Biochemist: The target is an unannotated protein, or possibly one domain of it, from an unclassified Lentimonas.

Target sequence: MTGTLQRAGESIALEGVAWMDHEISSSQLGSELEGWDWTAIQLDDGTEVKAYRLRGPSEQSDPWSAVYWIDADAQVTSVYAKDFTWEALDRWRSPDTDVVYPTRVRIRAMHPTTGTECIYELRPLLAKQEFIGNDAENAYWEGACEVFNAAGERIGVAYLELAGYSGGLSGKLN

Starting minibinder: ETILTLESPDFSVVFDDDTGKAKVKTPVKGDFTLLAAMRPTNASGDPNDVYILRVVKKGDKATGTLLN

The two are predicted to dock like this:
């Protein structure tokens, strides 16, 4: 992806990455969930990783939480809640809403086909990637991240969505 | 005046930061959210030299926010 920013009579050439997703307008995740976290990772090797952390009461992961690997040939491999972890490594408090989001995340899973441990540490490109609806109860964090492996090497980019930290799941679906 | 133009094989965007309005051309039908993260091609070495655009299309209307 390429772009151009025209600002104050100057032209800045840009390059980068983008994610496009269609919104889910139904309560398909159930009424007992307090929120959800999900990421779409684009690894530099062409593998896509999608991970979903569905949060129940007291932030326990719902059994339908999953990690999906999608290779360059569109072959899909998955694990579920008991076979991966989603850990908050750092949190960010919004100055606008006072909501606290776990914006630095480590996902750890054993790949079921290769038997290797996969570690994806998501680090936000900017801390302030909060989206505010009509009020603070409709706020959520939706941002671009860089992805690092266990050795601290950058291995890709990701989209991270953190929902249900401000007051409820339903505010996200509009 | 600040105008951001994006091009990829899958979409194009013209975003006006003064109004928050976006024009998106894409074969994708219906409502969507687009997030773009960009750096200058003449890399400055400054890690804060990052631009983030979020566009929400709902119905016929597409609006967005540009973050530094």
């Amino acid at each position: 992806m390429t772009g151009t920013l025209q600002r104050a009579g100057e032209s800045i050439a840009l390059e980068g990455v983008a994610w496009m997703d269609h919104e889910i307008s139904s309560s398909q995740l159930g009424s007992e969930l307090e929120g959800w976290d999900w990421t779409a990772i684009q690894l530099d090797d062409g593998t896509e990783v999608k991970a979903y952390r569905l949060r129940g009461p007291s932030e326990q992961s719902d059994p339908w939480s999953a990690v999906y690997w999608i290779d360059a040939d569109a072959q899909v491999t998955s694990v579920y809640a008991k076979d991966f972890t989603w850990e908050a490594l750092d949190r960010w408090r919004s100055p606008d809403t006072d909501v606290v989001y776990p914006t630095r995340v480590r996902i750890r899973a054993m790949h079921p086909t290769t038997g290797t441990e996969c570690i994806y540490e998501l680090r936000p490109l900017l801390a302030k990637q909060e989206f505010i609806g009509n009020d603070a109860e409709n706020a959520y964090w939706e941002g671009a991240c860089e992805v690092f492996n266990a050795a601290g090497e950058r291995i890709g980019v990701a989209y991270l969505e953190l929902a249900g930290y401000s007051g409820g799941l339903s505010g996200k679906l509009n | 005046e600040t105008i951001l133009t994006l091009e990829s094989p899958d979409f194009s965007v013209v975003f006006d930061d003064d109004t928050g309005k976006a024009k998106v051309k894409t074969p994708v039908k219906g409502d969507f959210t687009l997030l773009a993260a960009m750096r200058p091609t003449n890399a400055s070495g400054d890690p804060n030299d990052v631009y983030i655009l979020r566009v929400v299309k709902k119905g016929d209307k597409a609006t967005g926010t540009l973050l530094n």

All structures and changes in binding here are predictions, not measurements.

What happens to the binder with methionine in place of Leu4, aspartate in place of Ala36 and valine in place of Leu66?

Structural biologist: Computed binding goes down sharply. Originally, Leu4 and, marginally, Leu66 touch target Leu5, while Ala36 meets target Met1. Charge beside that methionine may be costly, but the variant yields no reliable pose to inspect.

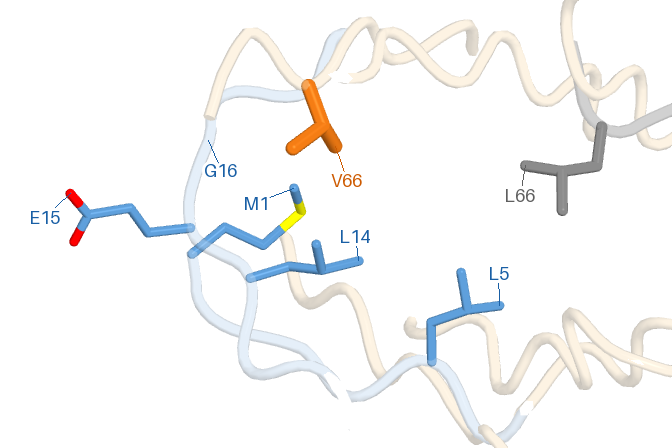
Valine in place of Leu66, overlaid on the earlier pose near target Leu5 and Leu14, with the old side chain gray, the new orange and target residues blue. Throughout, dashed lines are the polar contacts of just the one model drawn; only those that persist from model to model count as bonds in the text.

Biochemist: And valine in place of Thr41?

Structural biologist: Computed binding holds steady. Either loop residue makes a backbone hydrogen bond to target Ala13 and lies against Ala13 through Glu15, so the hydroxyl seems dispensable here. The parent sequence stays unchanged.

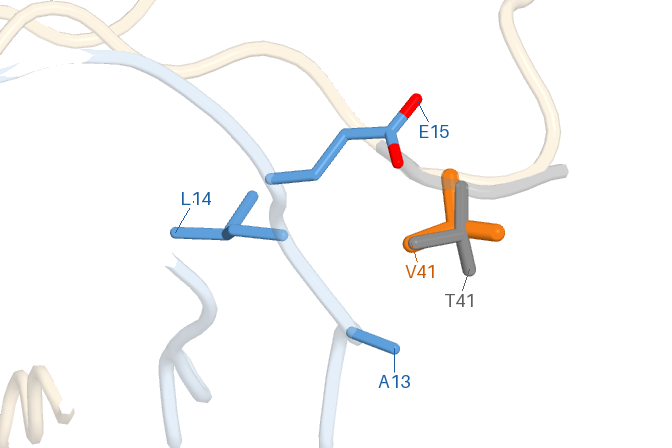
Valine in place of Thr41, beside target Ala13, Leu14 and Glu15.

Biochemist: What about leucine in place of Met38, isoleucine in place of Thr41 and glutamine in place of Leu67?

Structural biologist: Expected affinity is about the same, so none is kept. Leu38 retains target Met1 and Leu14 but loses Glu15, and Ile41 preserves threonine's contacts. Gln67 trades target Gln129 for Leu126 and a hydrogen bond to the Lys128 backbone.

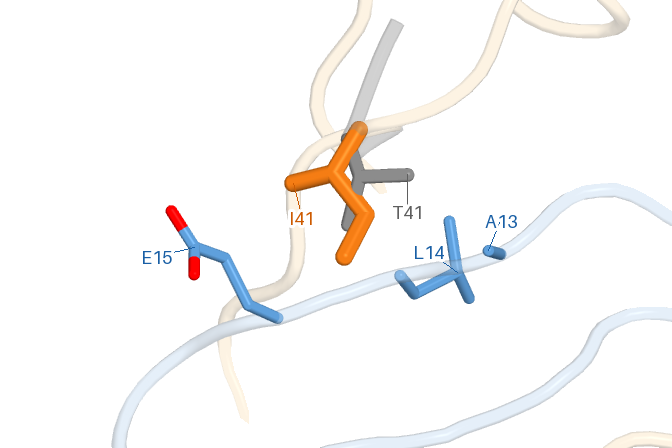
Isoleucine in place of Thr41, beside target Ala13, Leu14 and Glu15.

Biochemist: Arginine in place of Met38?

Structural biologist: That mutation is computed to be unfavorable. No dependable pose emerges, though a charged group plausibly suits target Met1 and Leu14 less well than methionine does.

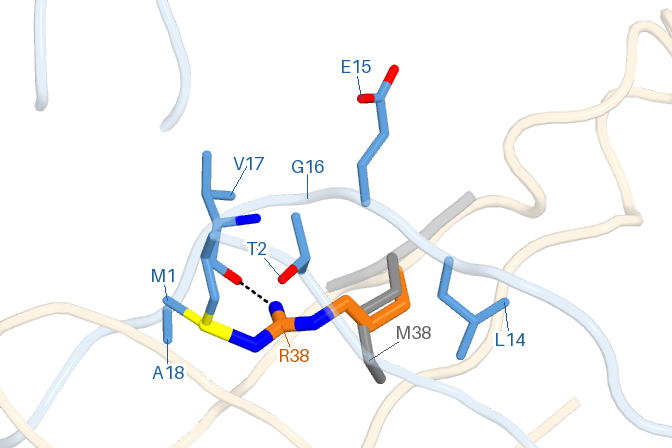
Arginine in place of Met38, near target Met1, Leu14 and Glu15.

Biochemist: How about alanine in place of Glu1, leucine in place of Glu7 and phenylalanine in place of Leu35?

Structural biologist: The modelled interface deteriorates. The binder shifts, its first strand losing backbone bonds to target Thr4 and Gln6. Position 7 switches from target Thr2 to Met1, and position 1 drifts toward target His22. Phe35 keeps leucine's partners, including target Trp19 and Tyr159, and adds Glu142. No mutation can be blamed individually.

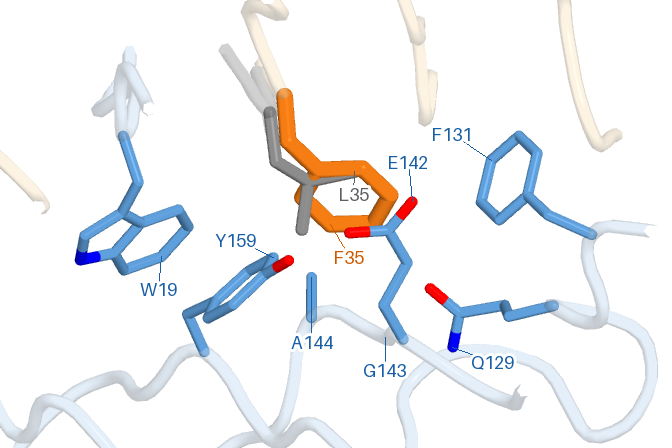
Phenylalanine in place of Leu35, near target Trp19, Glu142 and Tyr159.

Biochemist: Glutamate in place of Asp31, tyrosine in place of Phe32 and asparagine in place of Arg54?

Structural biologist: These are computed to be neutral and are left behind. Asn54 loses target Tyr140 and replaces the Glu142 salt bridge with a hydrogen bond. Tyr32 stays on target Met20, while Glu31's backbone gains a bond to target His22, perhaps compensating.

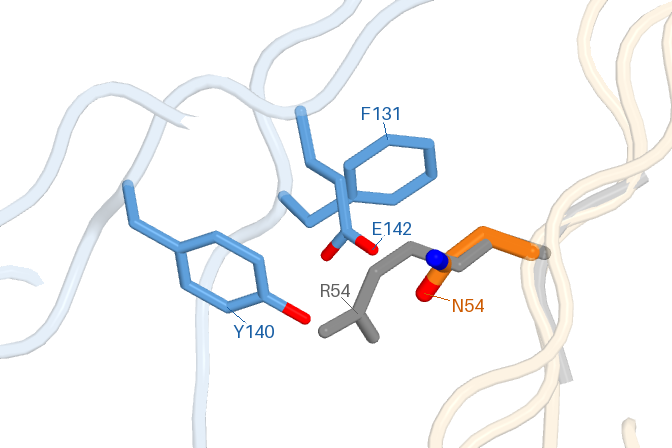
Asparagine in place of Arg54, near target Phe131, Tyr140 and Glu142.

Biochemist: What of glutamine in place of Thr2, histidine in place of Leu34 and leucine in place of Met38?

Structural biologist: This variant is expected to enhance affinity and becomes the parent sequence. Gln2 rests against target Arg7, which threonine only grazes. In the fourth strand, His34 keeps target Met20 and adds Met1 and Ala18, while Leu38 holds target Met1 and Leu14. Broader packing at positions 2 and 34 may help, but the contributions cannot be separated.

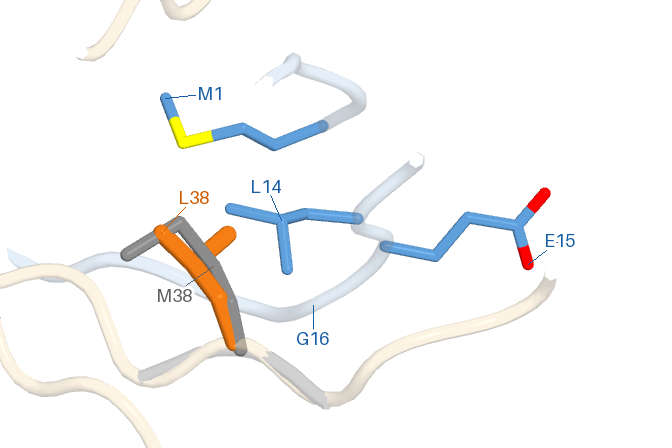
Leucine in place of Met38, near target Met1 and Leu14.

Biochemist: Tryptophan in place of Arg54?

Structural biologist: Computed binding goes down. From the fifth strand, tryptophan touches target Glu130 and Phe131 and hydrogen-bonds to Glu142, but this apparently cannot replace arginine's salt bridge to that glutamate.

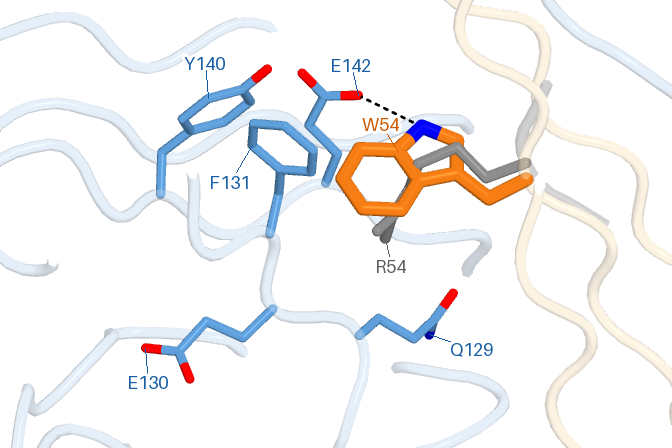
Tryptophan in place of Arg54, near target Glu130, Phe131 and Glu142.

Biochemist: Histidine in place of Thr33?

Structural biologist: Computed binding goes up substantially, and the mutation joins the parent sequence. Threonine offers only a backbone bond from the fourth strand to target Asp21. Histidine keeps it, fits against target Glu23, Phe131 and Glu142, and hydrogen-bonds to Tyr140 and Glu142. Its flat, polar ring seems well matched to this aromatic, acidic patch.

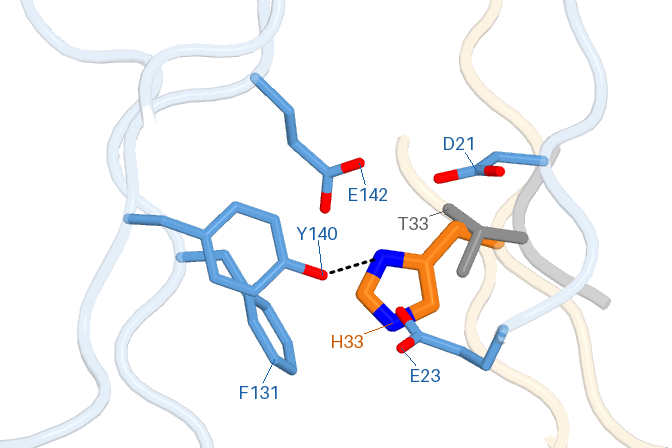
Histidine in place of Thr33, near target Glu23, Phe131, Tyr140 and Glu142.

Biochemist: And asparagine in place of Gln2, threonine in place of Val28 and glutamine in place of Leu38?

Structural biologist: They are expected to reduce affinity. Asn2 still meets target Arg7, Thr28 still meets target Met20 and His22, and Gln38 adds a bond to the target's Gly16 backbone. The contacts offer no clear explanation, although polar groups on hydrophobic surfaces may cost energy.

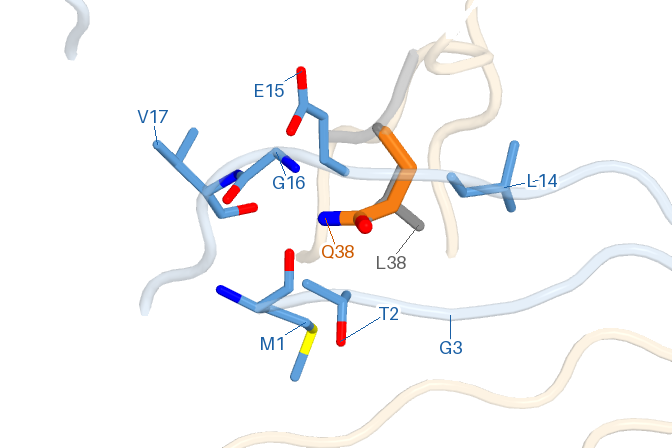
Glutamine in place of Leu38, near target Met1, Leu14 and Gly16.

Biochemist: Tyrosine in place of Asp49, methionine in place of Arg54 and isoleucine in place of Leu67?

Structural biologist: The modelled interface deteriorates severely. Position 49 has no lasting contact either way, and Ile67 moves from target Gln129 to Phe131. Met54 preserves packing but loses the salt bridge and hydrogen bonds to the backbone of target Gln129 and Glu142, a plausible contributor.

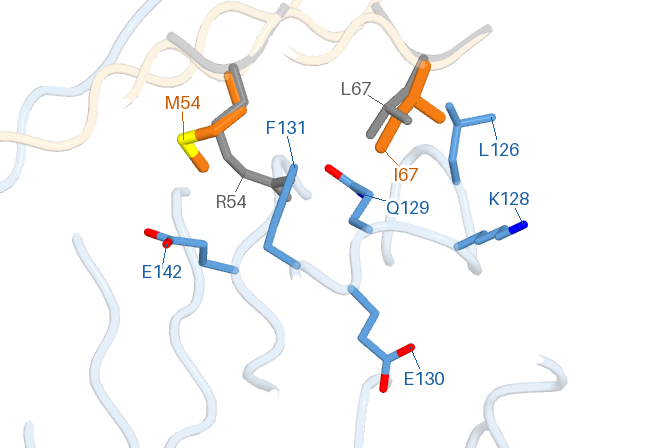
Methionine in place of Arg54 and isoleucine in place of Leu67, near target Gln129, Phe131 and Glu142.

Biochemist: What does alanine in place of Leu4 do?

Structural biologist: It is expected to reduce affinity greatly. This first-strand leucine spans target Leu5 and Leu14, whereas alanine reaches only Leu5. Binder Phe11 and Val28 also leave target Met20, suggesting that the missing bulk disturbs packing farther away.

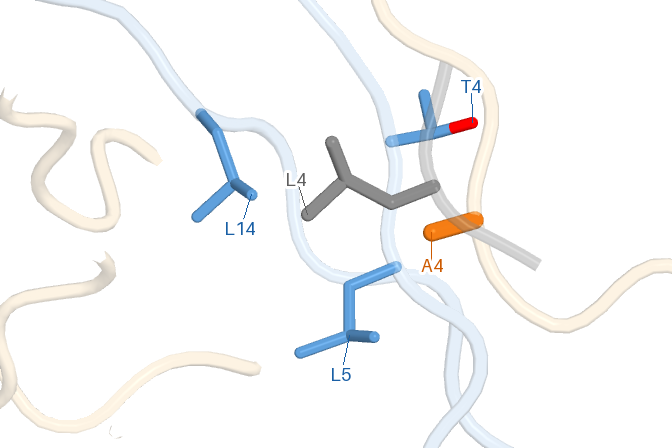
Alanine in place of Leu4, near target Leu5 and Leu14.

Biochemist: Tryptophan in place of His34, tyrosine in place of Ala37 and glutamine in place of Leu67?

Structural biologist: The combination is computed to be strongly unfavorable. Trp34 adds target Ala18, Tyr37 adds packing around target Trp19 and Leu125, and Gln67 exchanges target Gln129 for Leu126 and Lys128. Those gains do not explain the decline, though binder Arg54 loses target Phe131, and binder Asp31 nears the similarly charged target Glu23.

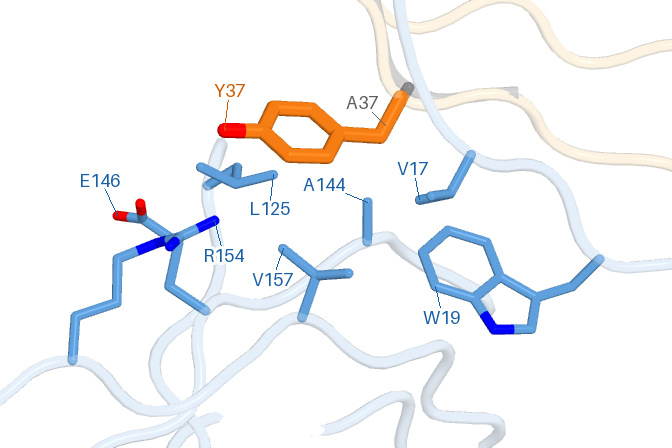
Tyrosine in place of Ala37, near target Val17, Trp19, Leu125 and Val157.

Biochemist: How about threonine in place of His33, valine in place of Thr41 and aspartate in place of Ser44?

Structural biologist: Computed binding goes down steeply. Histidine's side-chain contacts vanish, which probably matters given its effect alone. The loop also loosens: Val41 loses threonine's side-chain bond to target Ala13, and Asp44 and neighboring Asn42 both release target Ile12.

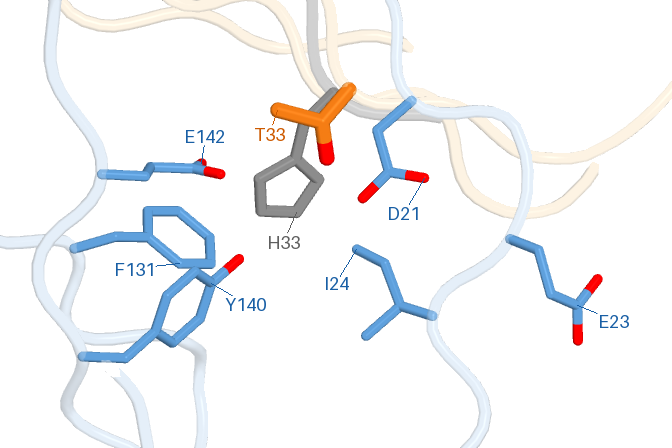
Threonine in place of His33, near target Glu23, Phe131, Tyr140 and Glu142.

Biochemist: Tyrosine in place of Arg54?

Structural biologist: This is computed to be highly unfavorable. Tyrosine touches target Phe131 and hydrogen-bonds to Glu142, but lacks arginine's salt bridge and bonds to the target backbone. Charge and reach seem valuable in this parent sequence, although asparagine is tolerated alongside other mutations in the starting one.

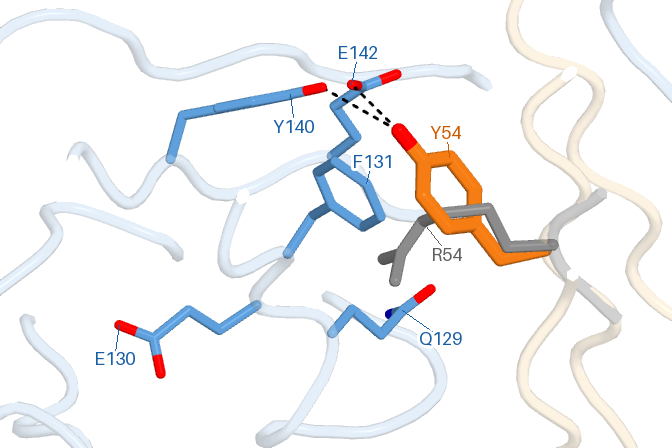
Tyrosine in place of Arg54, near target Gln129, Phe131 and Glu142.

Biochemist: Threonine in place of Gln2, leucine in place of Phe32 and aspartate in place of Ala37?

Structural biologist: Together they are expected to reduce affinity markedly. Thr2 swaps target Arg7 for Leu5, and Leu32 remains on target Met20. Asp37 keeps its backbone bond to target Val17 but brings a carboxylate against Trp19 and Leu125, probably a poor environment for charge.

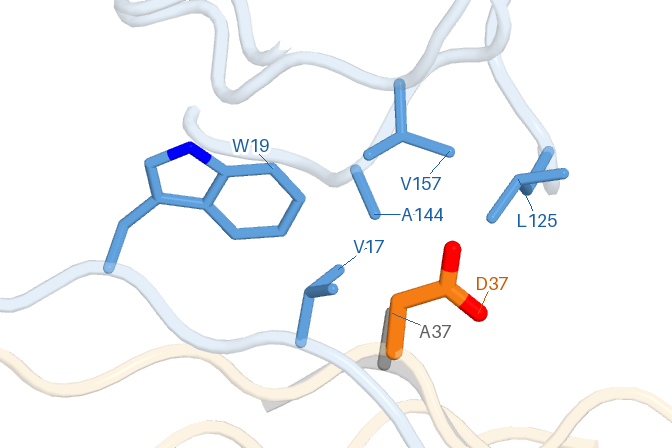
Aspartate in place of Ala37, near target Val17, Trp19 and Leu125.

Biochemist: Valine in place of Ala36, asparagine in place of Ala37 and phenylalanine in place of Tyr51?

Structural biologist: The modelled interface deteriorates greatly. Val36 gains packing with target Met1 and Ala18, Asn37 reaches target Trp19, and Phe51 keeps target Leu5 and Leu14. Meanwhile, binder Leu4 loses target Leu5, and binder Phe11 and Val28 lose target Met20. Enlarging the alanines may crowd the interface.

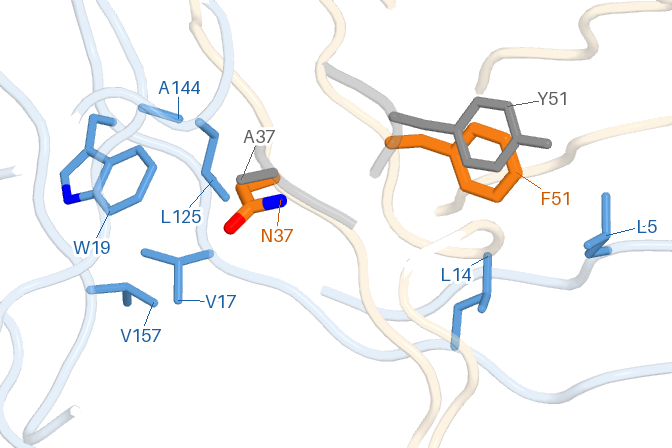
Asparagine in place of Ala37 and phenylalanine in place of Tyr51, near target Leu5, Leu14 and Trp19.

Biochemist: Which design comes out best?

Structural biologist: The one carrying Gln2, His33, His34 and Leu38, whose computed binding is far better than at the start.

Its sequence: EQILTLESPDFSVVFDDDTGKAKVKTPVKGDFHHLAALRPTNASGDPNDVYILRVVKKGDKATGTLLN

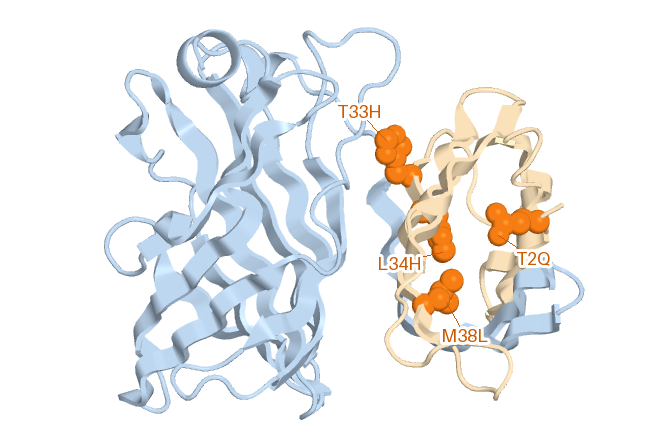
The final complex, with the target pale blue, the binder pale orange and side chains differing from the start as orange spheres.

Biochemist: What does this target want from a binder?

Structural biologist: The predictions favor backbone pairing along exposed strand edges, with the binder's first strand beside target Thr2 to Gln6 and its fourth beside target Glu15 to Asp21. Hydrophobic packing supports this: binder Leu4, Leu38 and Tyr51 cover the patch formed by target Met1, Leu5 and Leu14, while binder Phe32 and His34 meet target Met20. Around target Phe131 and Glu142, they favor histidine's polar ring at position 33 and arginine's long, positive side chain at 54. Single mutations give the clearest support for Leu4, His33 and Arg54.

They disfavor shrinking Leu4, arginine at 38 and aromatics at 54. Positions 36 and 37 appear best left small and uncharged, although that evidence comes only from combined mutations. Extra contacts alone do not ensure better predicted binding.